# Side-chain changes in a minibinder interface

The target was a prokaryotic-type class I peptide chain release factors domain-containing protein from Planctomycetota.

Target sequence: MTHPARLPIDELLKSCEAQRFRASGPGGQHRNKVETAVRLLHRPTGVVAQASERRSQAQNHEVAVFRLRVSLALSVRSPVAEGSEPLPSDLWRSRSKGGKLAINPSHDDFPCLLAEALDGLASHSFEVPAVAGALGVSNSQLLKLLRHEPRAMEWLNAQRAEAGLPGLR

Starting binder sequence: EDEEEKNPEPLTEEERKELKKILKELKEELLKRFAKAEEDEDDEEKKFHQKILNKIDRLDDHFKNHRISKKTFLERAEKIRQLLAQ

All structures and effects described here were computed rather than measured, and real binding may differ.

## The binder's helices and connecting loop

When E39K+D57E was put into the starting binder, which served as the reference, predicted affinity fell sharply. In the binder, loop residue E39 had formed a salt bridge with target K100, while D57 on helix 2 had paired with target R95 and rested against target H107. The candidate could not be placed reliably on the target. Reversing a charge beside a lysine and lengthening a paired acid were both plausible causes.

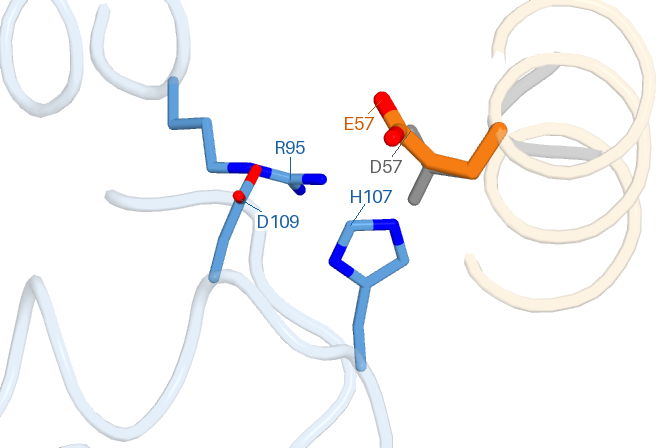
D57E is shown on the reference pose with target R95, H107 and D109, the old side chain in gray, the new in orange and the target residues in blue. Here and below, any dashes link polar atoms that lie close in one sampled model; the description keeps to bonds found in a majority of the models.

Introduced into the same reference, K32A+D57E gave a severely compromised predicted affinity. Binder K32, on helix 1, had lain against target K97, and alanine removed most of that side chain. No dependable binding mode emerged. The recurrence of D57E suggested that an extra methylene was poorly tolerated despite the conserved charge, although it was never examined alone.

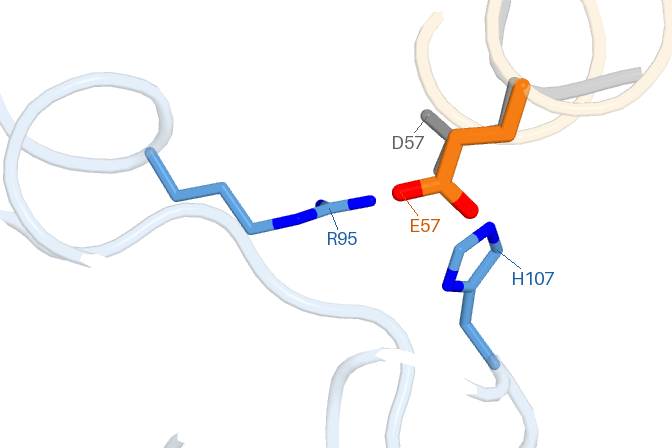
D57E is overlaid on the reference pose beside target R95 and H107.

Carrying L31D+A37E, the binder was greatly impaired in modelled binding and had no well-defined position. Its L31, on helix 1, had packed against target R95 and K97, and its loop residue A37 had made a backbone hydrogen bond to target K100. Acids might seem suited to these basic neighbours, but arginine and lysine also have long aliphatic stems, which leucine probably covered better than aspartate could.

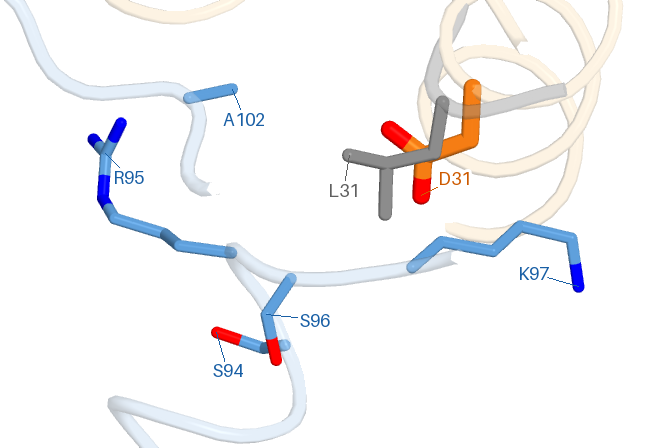
L31D is overlaid on the reference pose with target S94, R95, S96, K97 and A102.

The computed effect of F34L+E39I+D61A on binding was strongly negative. Binder F34, on helix 1, had contacted target K100 and A102, with a backbone hydrogen bond to the former, whereas binder D61 on helix 2 had only grazed target H107. Isoleucine at position 39 could not maintain the salt bridge to target K100, a possible cause, but the predicted complex was too uncertain to interpret.

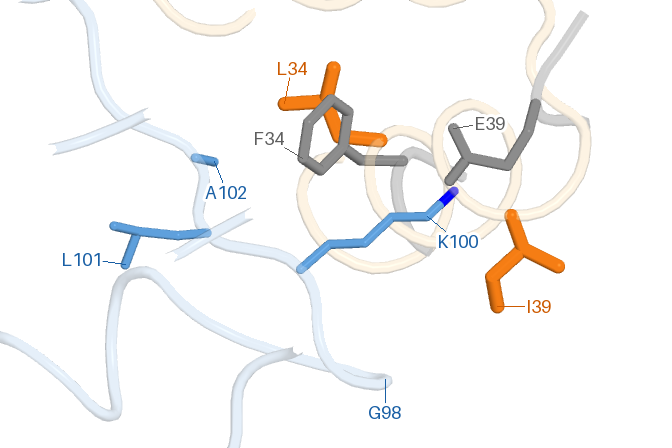
F34L+E39I is shown on the reference pose with target G98, K100, L101 and A102.

Next, Q50K+L53I+D57R was examined, and it greatly diminished predicted binding. Along binder helix 2, Q50 had brushed target I103 and N104, and L53 had packed against target A102 and I103. No credible arrangement was found for the candidate. Arginine at position 57 would have confronted target R95 with a like charge, although the added lysine or the β-branched isoleucine may also have contributed.

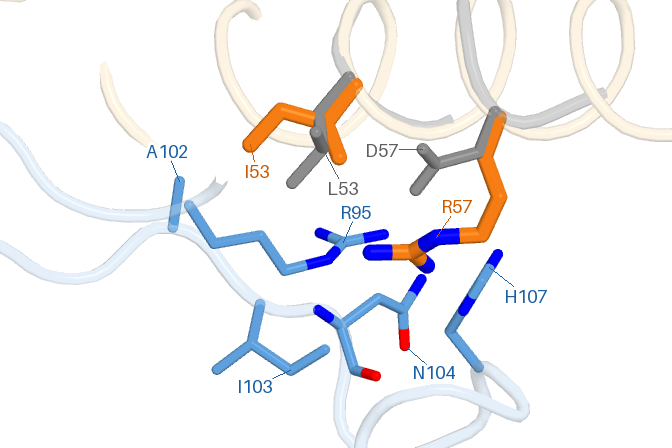
L53I+D57R is overlaid on the reference pose with target R95, A102, I103, N104 and H107.

The result for A37R+N54A was that modelled binding deteriorated, though less severely. Alanine removed the helix 2 amide that had hydrogen-bonded to target N104, and arginine brought positive charge into the loop near target K100. Either might explain why the binder's placement became uncertain. The starting design remained the reference.

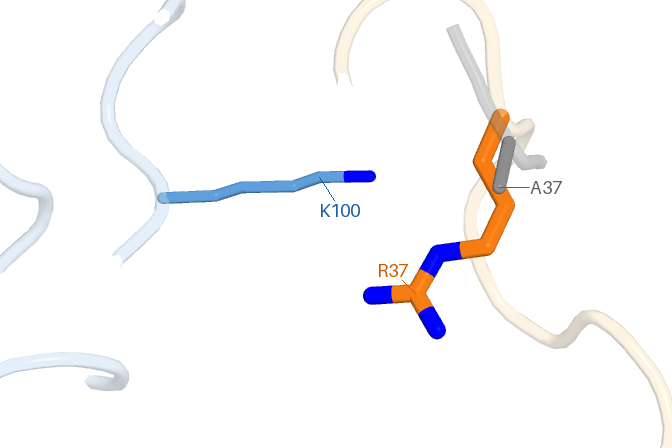
A37R is shown on the reference pose beside target K100.

## Helix 1 and the target segment from S94 to A102

When K27M was put into the binder, predicted affinity rose greatly, and this candidate became the reference. The lysine, on helix 1, had made no persistent contact, and methionine only lightly touched target S94 and R95. Elsewhere, binder D57 gained a hydrogen bond to the backbone of target N104 and binder D60 gained one to target H107, while binder D61 came close to the like-charged target D108. Removing a positive charge near target R95 may have let the whole interface settle, since the methionine's own contact seemed too slight to explain the gain.

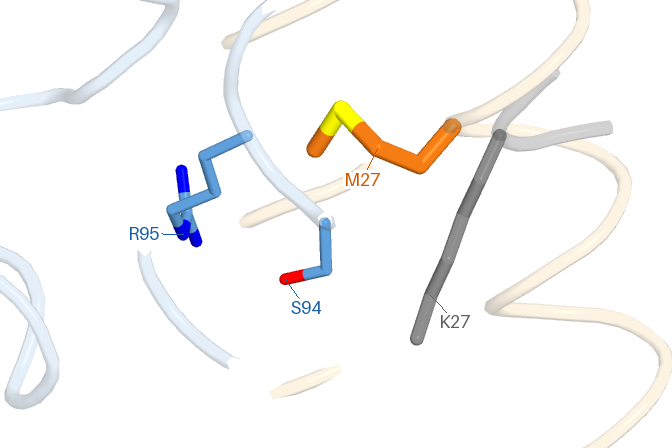
K27M is shown with target S94 and R95.

Introduced into this new reference, L31Y+F34D+D57Y left computed affinity badly compromised, with no reliable bound structure. The changes enlarged the leucine lying along target R95, S96 and K97, put an acid in place of the ring against target A102, and removed the carboxylate paired with target R95. Their individual costs could not be separated.

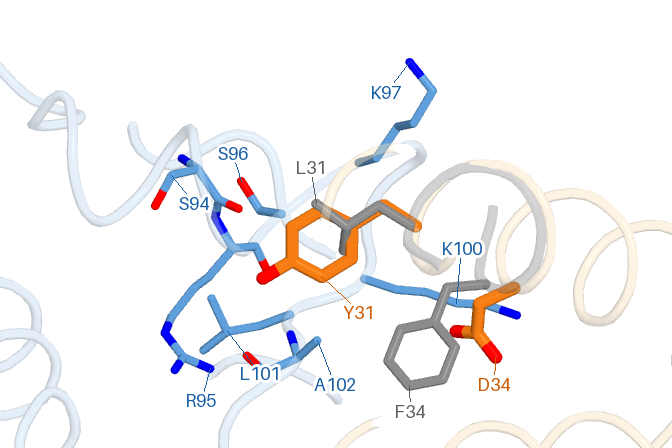
L31Y+F34D is overlaid on the reference pose with target S94 to K97 and K100 to A102.

Carrying L31Y+A37D+D60K, the binder was heavily impaired in predicted binding. Its tyrosine hydrogen-bonded to the backbone of target R95 and S96, but the binder shifted, and its K32 and F34 lost their hold on target K97, K100 and A102. Binder position 37 no longer bonded to target K100, and position 60 exchanged a hydrogen bond to target H107 for likely repulsion from target R95. The new bonds apparently did not repay these losses.

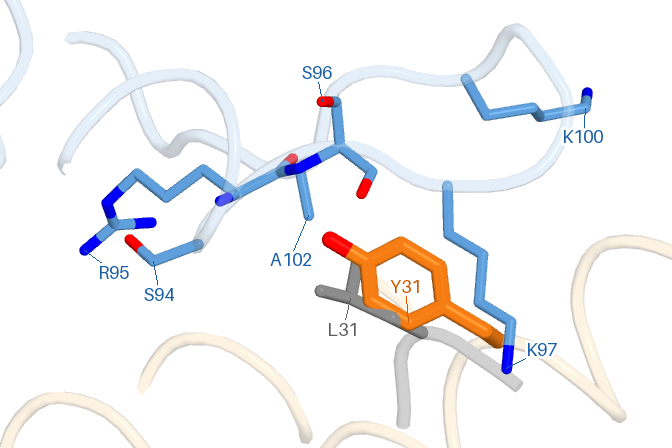
L31Y is shown with target S94 to K97, K100 and A102.

The predicted effect of F34L+N65H on binding was positive, and both changes were carried forward. Leucine kept the backbone hydrogen bond to target K100 and packed against that residue instead of target A102. On helix 2, histidine hydrogen-bonded to target D108, where asparagine had lacked a stable partner. This added bond was a plausible source of the gain, though neither change was isolated. The result also suggested that F34L had not been the main liability in F34L+E39I+D61A.

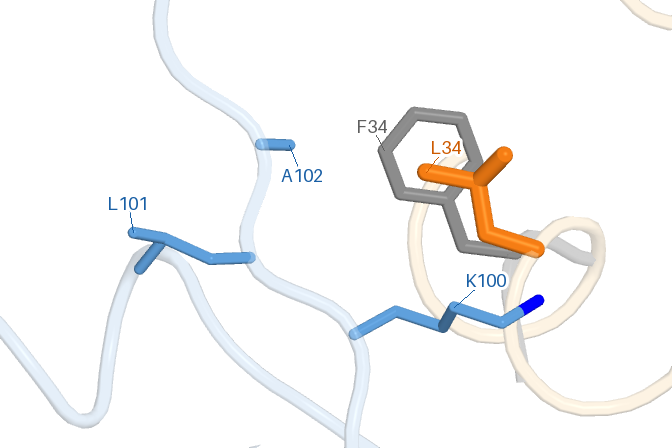
F34L is shown with target K100, L101 and A102.

## Helix 2 and the target segment from A102 to D109

The next candidate, Q50K+D57N, showed greatly diminished modelled binding. The binder moved to a different arrangement, with its K50 against target G46 and its N57 bonded to the backbone of target R43. Asparagine resembles aspartate in size but lacks its charge, so loss of the salt bridge to target R95 was a likely cause. Q50K, near target N104 in the reference, could not be excluded.

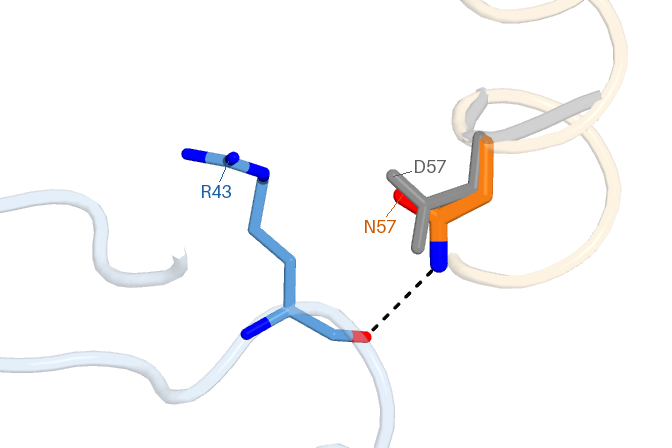
D57N is shown with target R43, the old binder laid onto the new pose.

For N54H+D60L+K64Y, the finding was that predicted binding deteriorated steeply. In the reference, binder N54 and D60 had hydrogen-bonded to target N104 and H107, respectively, and binder K64 had formed a salt bridge with target D109. The candidate docked differently, with leucine against target G46 and V47, tyrosine against target T45 and S75, and histidine without a steady partner. The original polar contacts may together have held helix 2 in register.

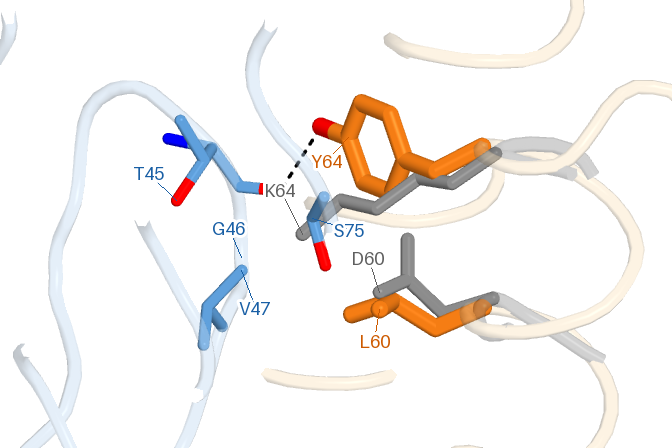
D60L+K64Y is shown with target T45, G46, V47 and S75, the old binder laid onto the new pose.

When L53M alone was put into the binder, computed affinity fell sharply, and no trustworthy complex was obtained. Leucine had sat against target A102 and I103. Methionine is also hydrophobic but is longer, unbranched and more flexible, so this patch appeared to require a particular shape as well as a nonpolar surface.

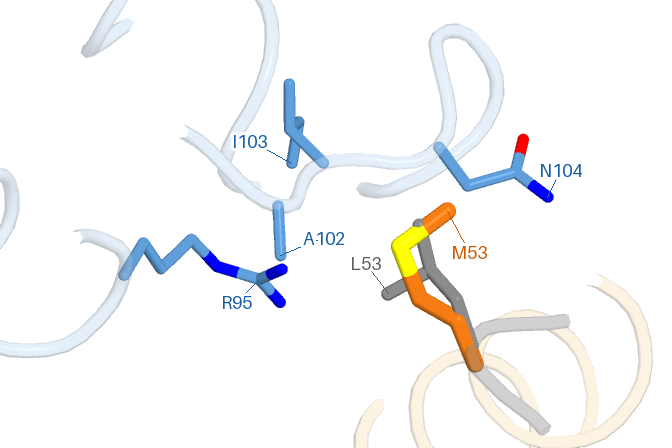
L53M is shown with target R95, A102, I103 and N104.

Introduced into the binder, N54D left predicted affinity roughly conserved and was not retained. Aspartate hydrogen-bonded to target N104 as asparagine had. Both offer an acceptor oxygen at similar reach, which probably mattered more here than charge.

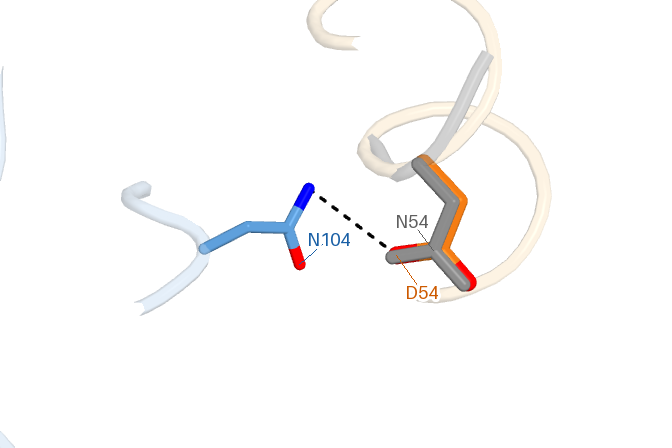
N54D is shown beside target N104.

## The binder's loop and the end of helix 2

Carrying A37S+D61S+H65R, the binder was improved in predicted binding relative to the reference. Binder A37 had by now only grazed target K100, whereas serine hydrogen-bonded to it through both backbone and side chain. D61S removed an acid near target D108, leaving a light contact with target H107. Arginine replaced the histidine's hydrogen bond to target D108 with salt bridges to target E62 and D108. Each change plausibly helped, but none was examined alone. All three were kept.

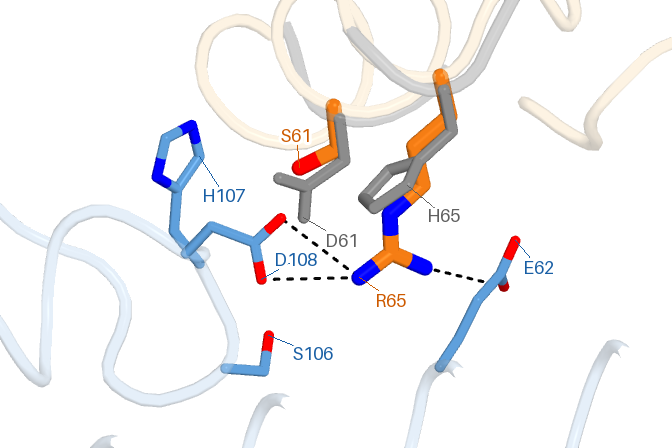
D61S+H65R is shown with target E62, S106, H107 and D108.

## The whole interface

That last candidate was the best overall, and its predicted binding was far better than that of the start, from which it differed by K27M+F34L+A37S+D61S+N65R.

Final binder sequence: EDEEEKNPEPLTEEERKELKKILKELMEELLKRLAKSEEDEDDEEKKFHQKILNKIDRLDSHFKRHRISKKTFLERAEKIRQLLAQ

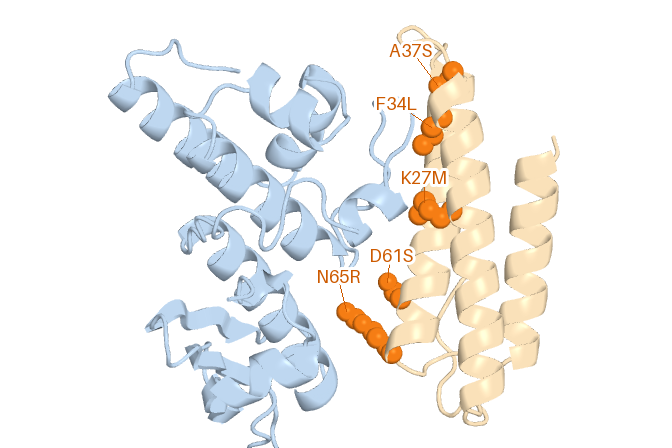
The final complex is shown with the target in pale blue, the binder in pale orange and the side chains that differ from the start as orange spheres.

At the centre of the interface, the predictions favored leucine at binder position 53, against target A102 and I103, and aspartate at 57, paired with target R95. On helix 1 they favored methionine over lysine at 27, leucine at 31, and leucine or phenylalanine at 34. Around this centre, the preferred binder offered serine at 37 to target K100, asparagine or aspartate at 54 to target N104, and aspartate at 60 to target H107. The target's acidic E62, D108 and D109 were best met by basic binder residues at 64, 65 and 67, with a small neutral residue at 61.

The predictions disfavored methionine at binder position 53. Less certainly, because these changes came only in combinations, they also disfavored replacing binder D57 or E39, placing aspartate or tyrosine at 31, adding charge at 34 or 37, and stripping helix 2 of its polar contacts.